Interviewer: The target is a bacterial PqqD family protein, with this sequence: MSTVYVARNPRVAARILDGEMMIMSGRDSTLFTLNRTATILWQWADGTTPLDRIVEQRICSEYNVEAAQALQDAEALARELASHEILEISDQPISEPAVLRGDRQ

The minibinder starts as: SEIEKQENLPLSARRLLLLTFFIRDIYGDKDPDINKSLDDFYEKVKKEPDKKRTLKEALDEIFGDFPDLKEDFLKNYRIKIINQ

Backbone model:
Amino acid sequence: MSTVYVARNPRVAARILDGEMMIMSGRDSTLFTLNRTATILWQWADGTTPLDRIVEQRICSEYNVEAAQALQDAEALARELASHEILEISDQPISEPAVLRGDRQ
Amino acid sequence: SEIEKQENLPLSARRLLLLTFFIRDIYGDKDPDINKSLDDFYEKVKKEPDKKRTLKEALDEIFGDFPDLKEDFLKNYRIKIINQ
């Protein structure tokens, strides 16, 4: 499996309630519902933490699932969300650990 | 037939409450009369936290007195479940 990084699109509308969330894509006015596992993935999608690390540290630690299957499912989820411009996928980390979007670099 | 029937999708209480937030964001300022229907639905869902409703049932309850808004919502918005 290749290493991938995921980052939230800060311009989507999102609401969270009791560990689940709903997100509206600005692209096509689709409301997406995310279960708790998908919500965890979204919350940790900071662009600099590898996806396999998010899965191991935040998903597998709370659920009794095989890491390889969990990673495969997380990649599929991330690619689907990226196809709606809800997050980005990259083979490389986001450069600069800046907290702010639109950094001068 | 070939497309998933989103109207028959059962929604948990949590997702129903989230849906009310988005419907209010869309219509609540422009059509403020719907806010009472949203408040009533919100309270009904909270009283029955284990009851699931289909999307169709929820929209019928929320938009019952607002058929033009229901039509507008169904034409312009879709709901998709990710990683159920």

Every structure and effect on binding described here is computed, not measured.

What does Y77→M do, in a binder loop?

Designer: It ranks worse. Neither the starting design nor this candidate has a reliable pose on the target, so contacts cannot say why.

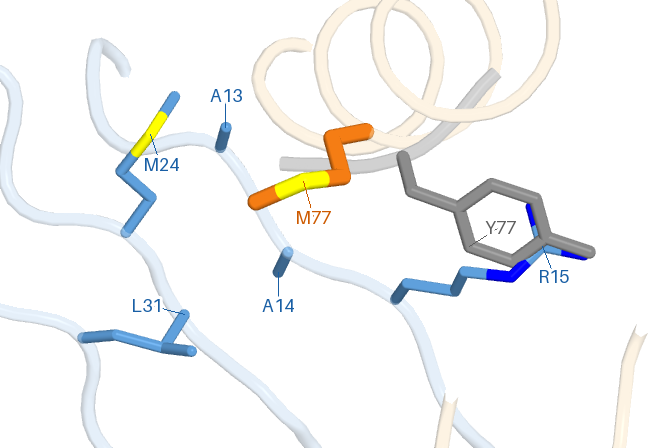
Y77→M near target R15, M24 and L31, with the old binder laid onto the new pose, the old side chain gray, the new one orange and target residues blue. Throughout, dashed lines are the polar contacts of just the one model drawn; some don't hold up in repeat predictions, and the text doesn't count them.

Interviewer: And L18→P + I79→L, in the binder's second helix and its strand?

Designer: The ranking is about unchanged, and the parent sequence stays. Proline usually disrupts a helix, but the placement is too uncertain to reveal any cost.

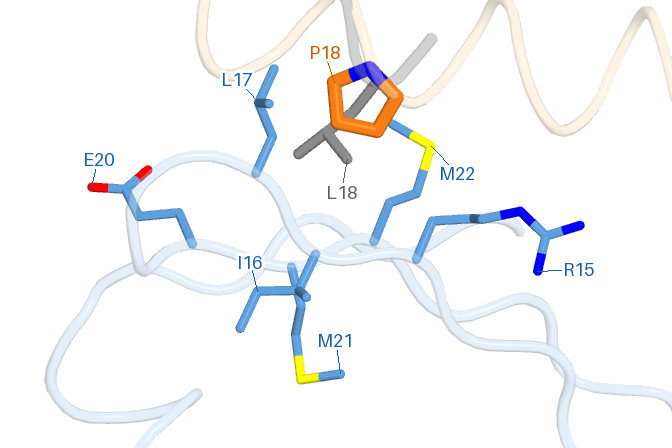
L18→P with target R15, I16, L17 and M22.

Interviewer: What about I79→K?

Designer: That is predicted to be harmful. A hydrophobic strand residue becomes charged, though there is still no dependable pose to interpret.

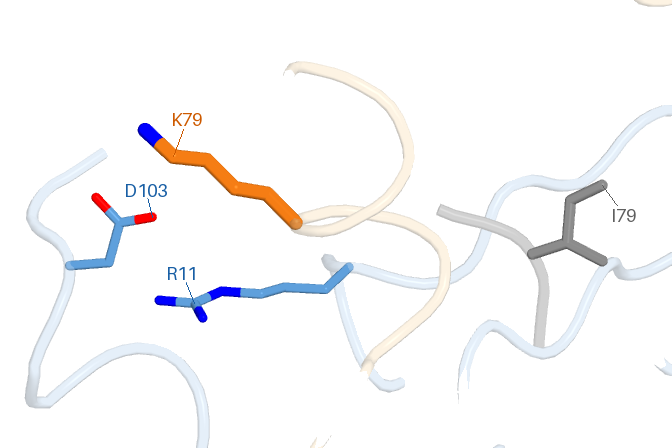
I79→K near target R11 and D103, with the old binder laid onto the new pose.

Interviewer: How does F22→D + K80→M fare?

Designer: It ranks worse. The second helix trades an aromatic ring for an acid, and the strand loses a positive charge. With the pose unresolved, neither can be singled out.

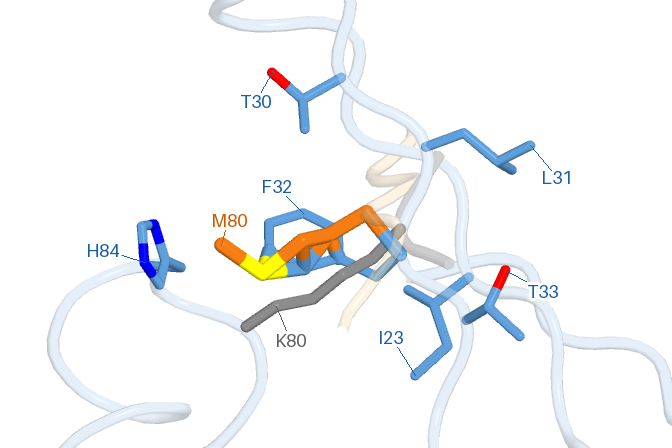
K80→M near target T30, F32 and H84, with the old binder laid onto the new pose.

Interviewer: And K80→F + N83→K, in the strand and the loop after it?

Designer: Predicted affinity is lower. The binder again has no well-defined position, leaving the cause open.

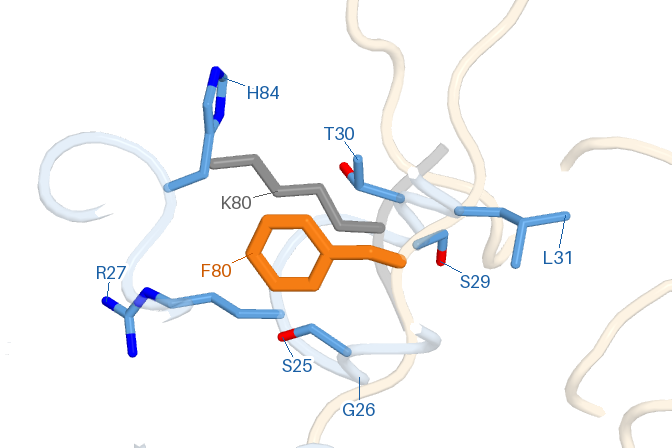
K80→F near target S29, T30 and L31, with the old binder laid onto the new pose.

Interviewer: What happens with L17→M, in the second helix?

Designer: The modelled interface improves greatly, and this becomes the parent sequence. The binder now takes a definite pose, with its M17 against target L17 and its strand paired with the target strand that holds L31 and T33. Flexible, unbranched methionine may fit better than leucine, although that contact hardly explains so large a change.

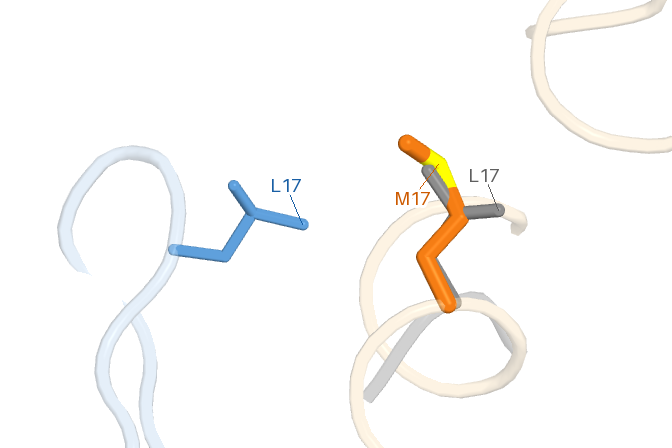
L17→M beside target L17.

Interviewer: What about I3→E + K80→I, in the first helix and the strand?

Designer: It ranks far worse, and the pose becomes uncertain again. In the parent sequence, binder I3 has no steady target contact. Binder K80 makes backbone hydrogen bonds to target L31 and T33, rests on F32, forms a salt bridge with E80 and hydrogen-bonds to H84. Isoleucine cannot make those polar side-chain contacts, but either mutation could be responsible.

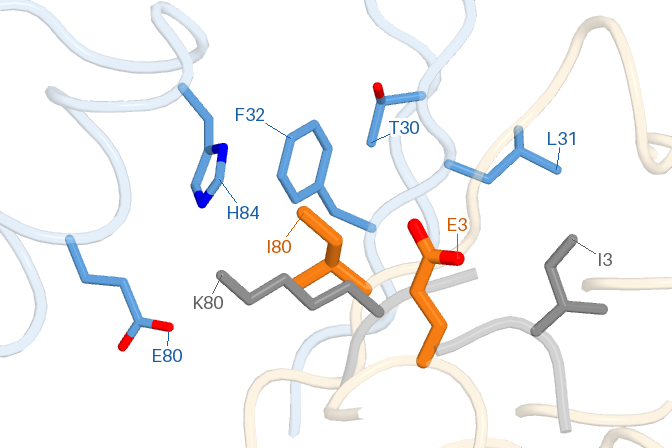
I3→E + K80→I with target F32, E80 and H84.

Interviewer: And R15→K + F22→Y, both in the second helix?

Designer: The pair is predicted to weaken binding. Binder K15 keeps arginine's salt bridge to target E20. Binder Y22 gains hydrogen bonds to the backbone of target A13, R15 and M22, but loses phenylalanine's packing against A14 and I23. Burying a hydroxyl may cost more than those bonds return, though the lysine could also contribute.

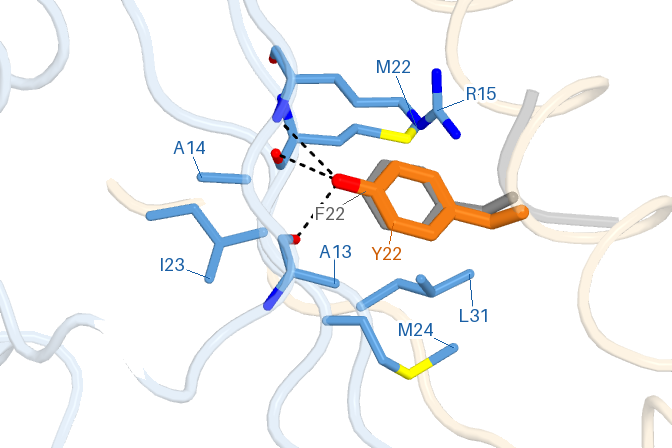
F22→Y among target A13, A14, R15, M22 and I23.

Interviewer: What does neighbouring F21→M do?

Designer: It ranks better and is carried forward. Methionine lies against target R15, as phenylalanine did, while binder R78 gains a hydrogen bond to target T30. Perhaps the slimmer side chain lets the binder settle more comfortably.

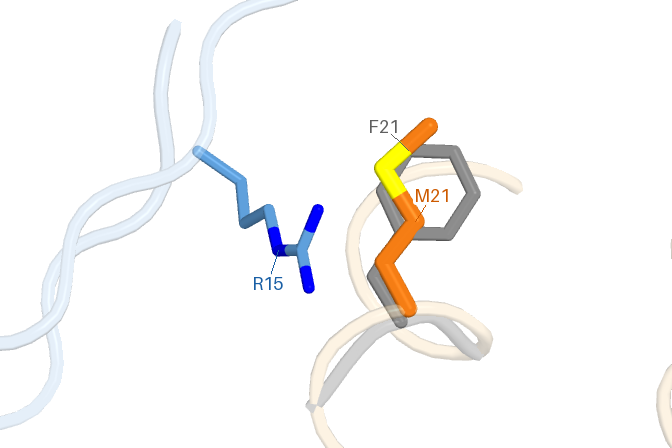
F21→M beside target R15.

Interviewer: How about R15→Q + K80→I?

Designer: The modelled interface deteriorates. Neutral glutamine loses the salt bridge to target E20 and only grazes the surface. Binder I80 keeps the backbone pairing and lies against target T30 and F32, but gives up H84. Binder R14, Y77 and R78 also lose contacts. The missing salt bridge is a plausible cause, but it is not isolated.

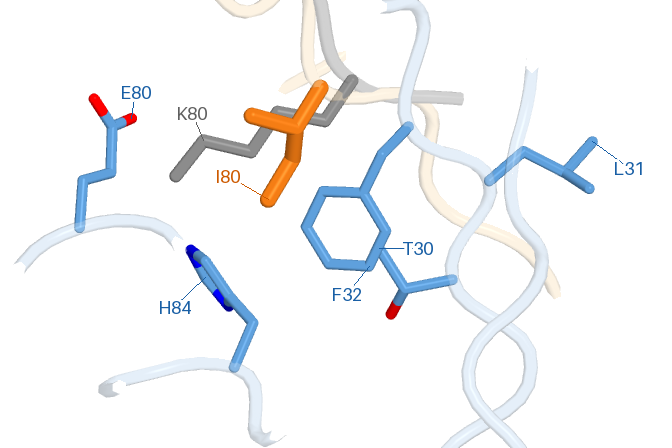
K80→I with target T30, F32 and H84.

Interviewer: And R15→Y + N76→T, in the second and fifth helices?

Designer: Predicted affinity is far lower, and no reliable pose remains. Binder N76 only brushed target S29, whereas binder R15 paired with target E20, so the lost charge is the likelier suspect.

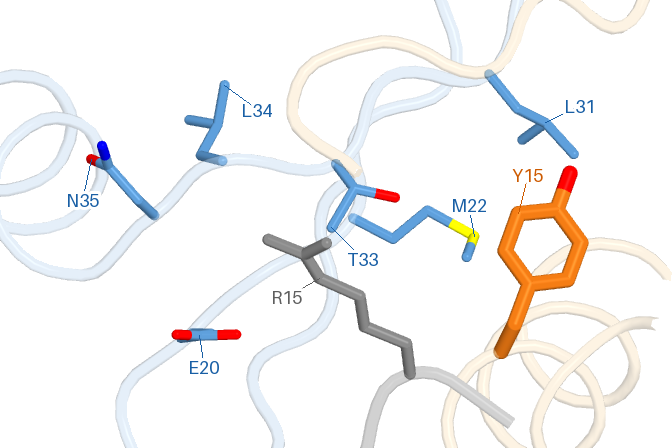
R15→Y near target E20, M22 and T33.

Interviewer: What about F22→L alone?

Designer: It ranks far worse. The binder's phenylalanine spans target A13, A14, R15, M22, I23, M24 and L31, while leucine reaches only R15 and M22. Being hydrophobic is apparently not enough, and this patch seems to need a broad, flat ring.

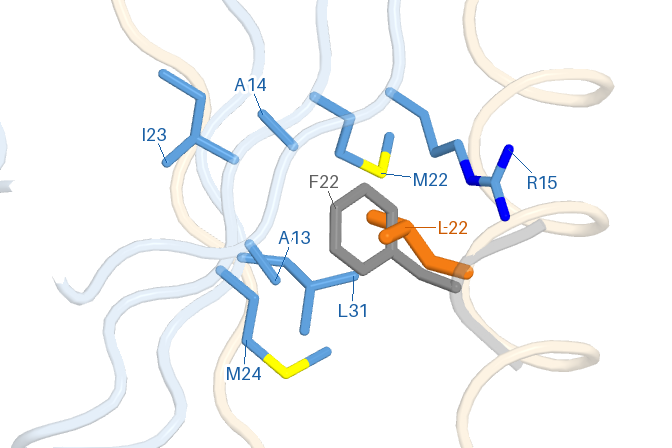
F22→L among target A13, R15, M22, M24 and L31.

Interviewer: And R78→K, in the strand?

Designer: It is predicted to be harmful. Lysine keeps the backbone hydrogen bonds to target S29 and L31 and still touches T30. It loses arginine's hydrogen bond to T30, which may account for the drop in this setting.

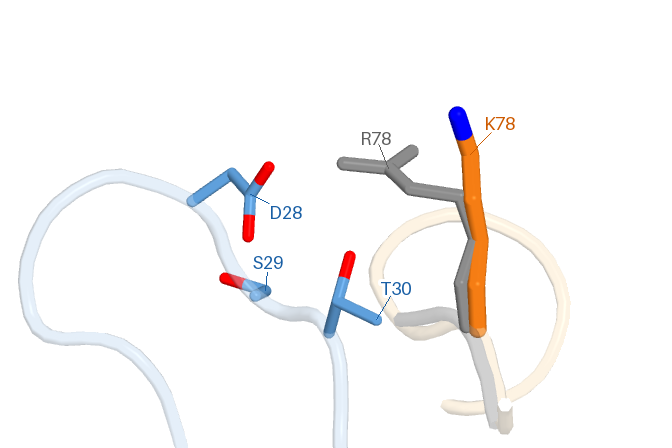
R78→K beside target D28, S29 and T30.

Interviewer: What comes of R15→W + M21→G?

Designer: The candidate ranks far worse, with no trustworthy pose. Tryptophan cannot form the salt bridge to target E20. Glycine has no side chain to lay against target R15, and it tends to loosen helices. Either or both could matter.

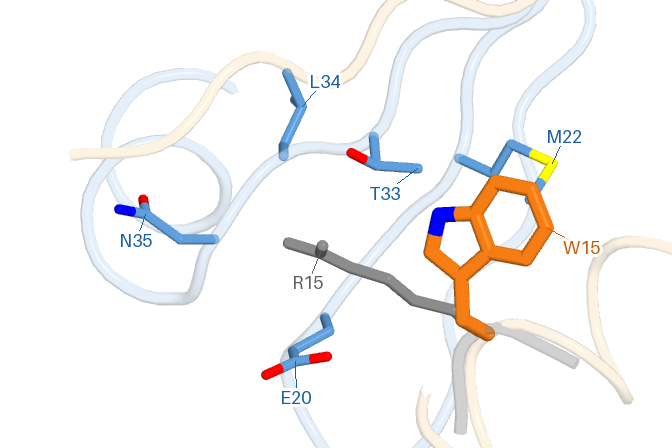
R15→W near target E20, M22 and T33.

Interviewer: And R78→K + K80→I?

Designer: Together they are predicted to strengthen binding, and both enter the parent sequence. The backbone pairing holds, and binder I80 sits against target T30 and F32, giving up lysine's hydrogen bond to H84. Binder R14 gains a hydrogen bond to the backbone of target L17, and binder I26 meets target M24, while binder Y77 and N83 lose contacts.

Since R78→K alone ranks worse against the same parent sequence, K80→I earns the credit here. Its branched, nonpolar side chain favors strands and probably suits the neighbouring target F32. The earlier candidates carrying it show how a mutation's effect can be hidden by its companions or depend on them.

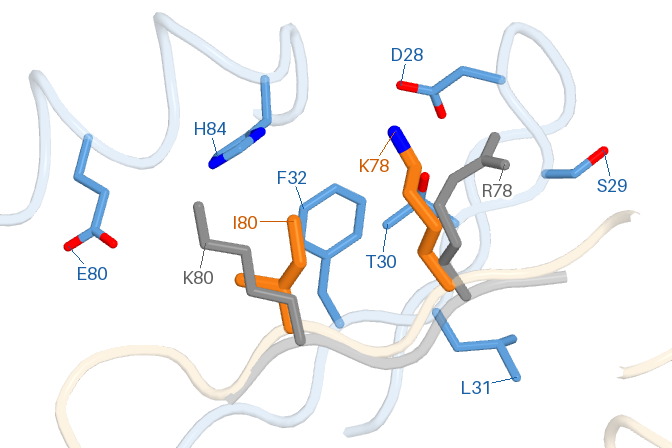
R78→K + K80→I with target S29, T30, F32 and H84.

Interviewer: What does I80→S do?

Designer: The modelled interface deteriorates sharply. Serine keeps the backbone bonds and touches target F32, but loses T30, and the new contacts of binder R14 and I26 disappear. A small polar side chain probably covers too little of this surface.

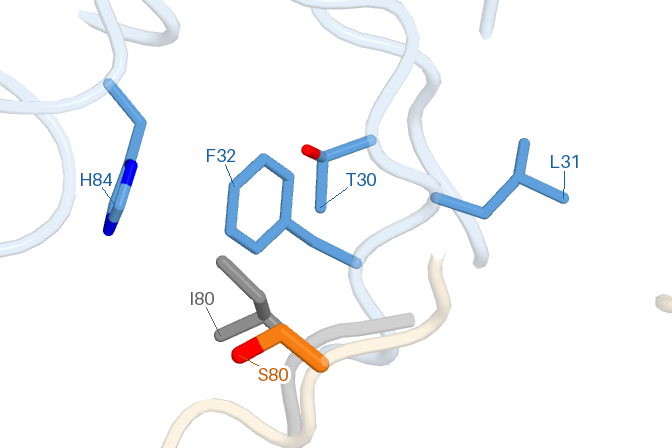
I80→S with target T30, L31 and F32.

Interviewer: And I80→R?

Designer: It also ranks far worse. Arginine retains the backbone bonds and the packing with target T30 and F32, and even adds a hydrogen bond to H84. The local contacts therefore do not explain the drop, though binder R14 and I26 again lose their new contacts. Compact, nonpolar bulk seems to suit this position better than a long, charged chain.

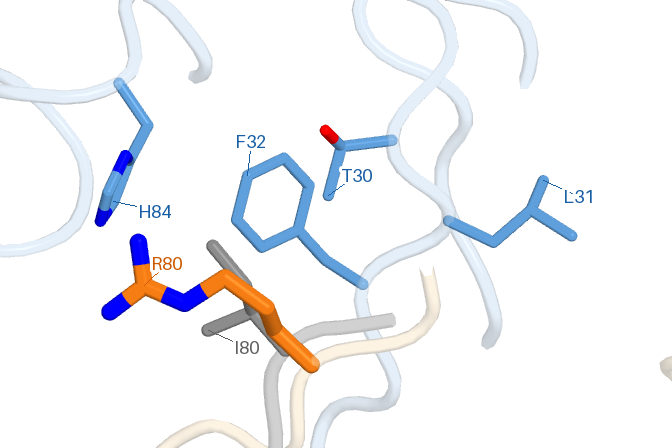
I80→R with target T30, F32 and H84.

Interviewer: What about P10→I, in the loop before the second helix?

Designer: It is predicted to be helpful and is kept. Neither residue steadily touches the target, and binder I26 loses its contact with target M24, so the contacts offer no explanation. An effect on the loop's shape is possible.

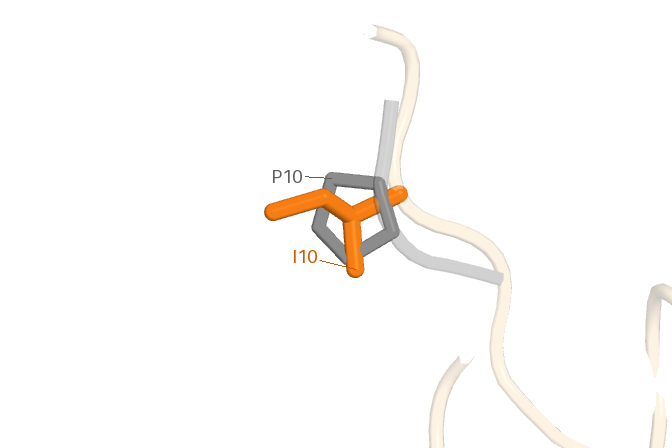
P10→I, with no target residue close enough to be drawn.

Interviewer: And L19→W, in the second helix?

Designer: Predicted affinity is lower. Leucine only skims target M22 and L31, whereas tryptophan presses against M22, and binder I26 and N83 gain contacts. The large ring may be awkward to accommodate, but the contacts do not show it.

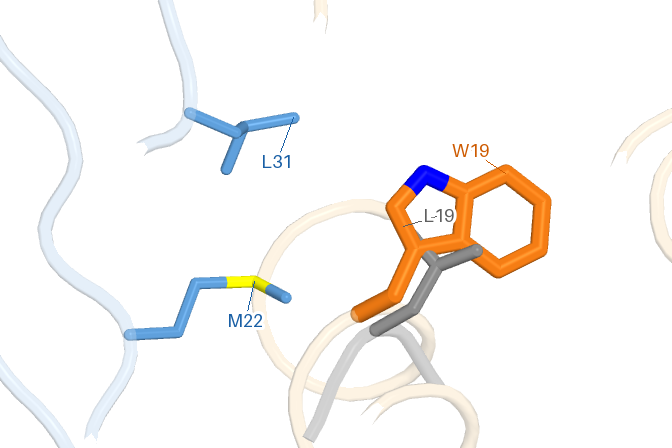
L19→W beside target M22 and L31.

Interviewer: Which design ranks best overall?

Designer: The one carrying P10→I + L17→M + F21→M + R78→K + K80→I. It ranks far better than the start and has a confidently predicted interface.

Its sequence is: SEIEKQENLILSARRLMLLTMFIRDIYGDKDPDINKSLDDFYEKVKKEPDKKRTLKEALDEIFGDFPDLKEDFLKNYKIIIINQ

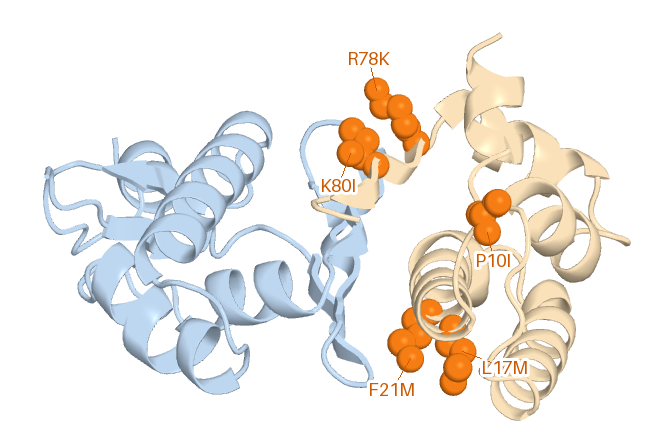
The final complex, with the target pale blue, the binder pale orange and the side chains that differ from the start as orange spheres.

Interviewer: What does this target want from a binder?

Designer: The predictions favor a helix lying across the target's strands, together with a binder strand that pairs with the backbone of target S29, L31 and T33.

On the helix, they favor phenylalanine at 22 to cover the patch around target M22, and flexible methionines at 17 and 21 against target L17 and R15. Binder L18 packs alongside them. Salt bridges flank this core, from binder R14 and R15 to target E20 and from binder D25 to target R15. Arginine at binder position 15 looks worth keeping, although every replacement comes with another mutation.

On the strand, binder positions 78, 80 and 82 supply the backbone bonds. Isoleucine is favored at 80, in the company of lysine at 78, and binder I82 extends the nonpolar contact to target F32, L34 and L81. Away from the interface, isoleucine ranks above proline at 10.

The predictions argue against shrinking the ring at binder position 22, putting serine or arginine at 80, or placing tryptophan at 19. They also caution against choosing a side chain just because it adds hydrogen bonds or contacts, since several candidates gain these and still rank worse.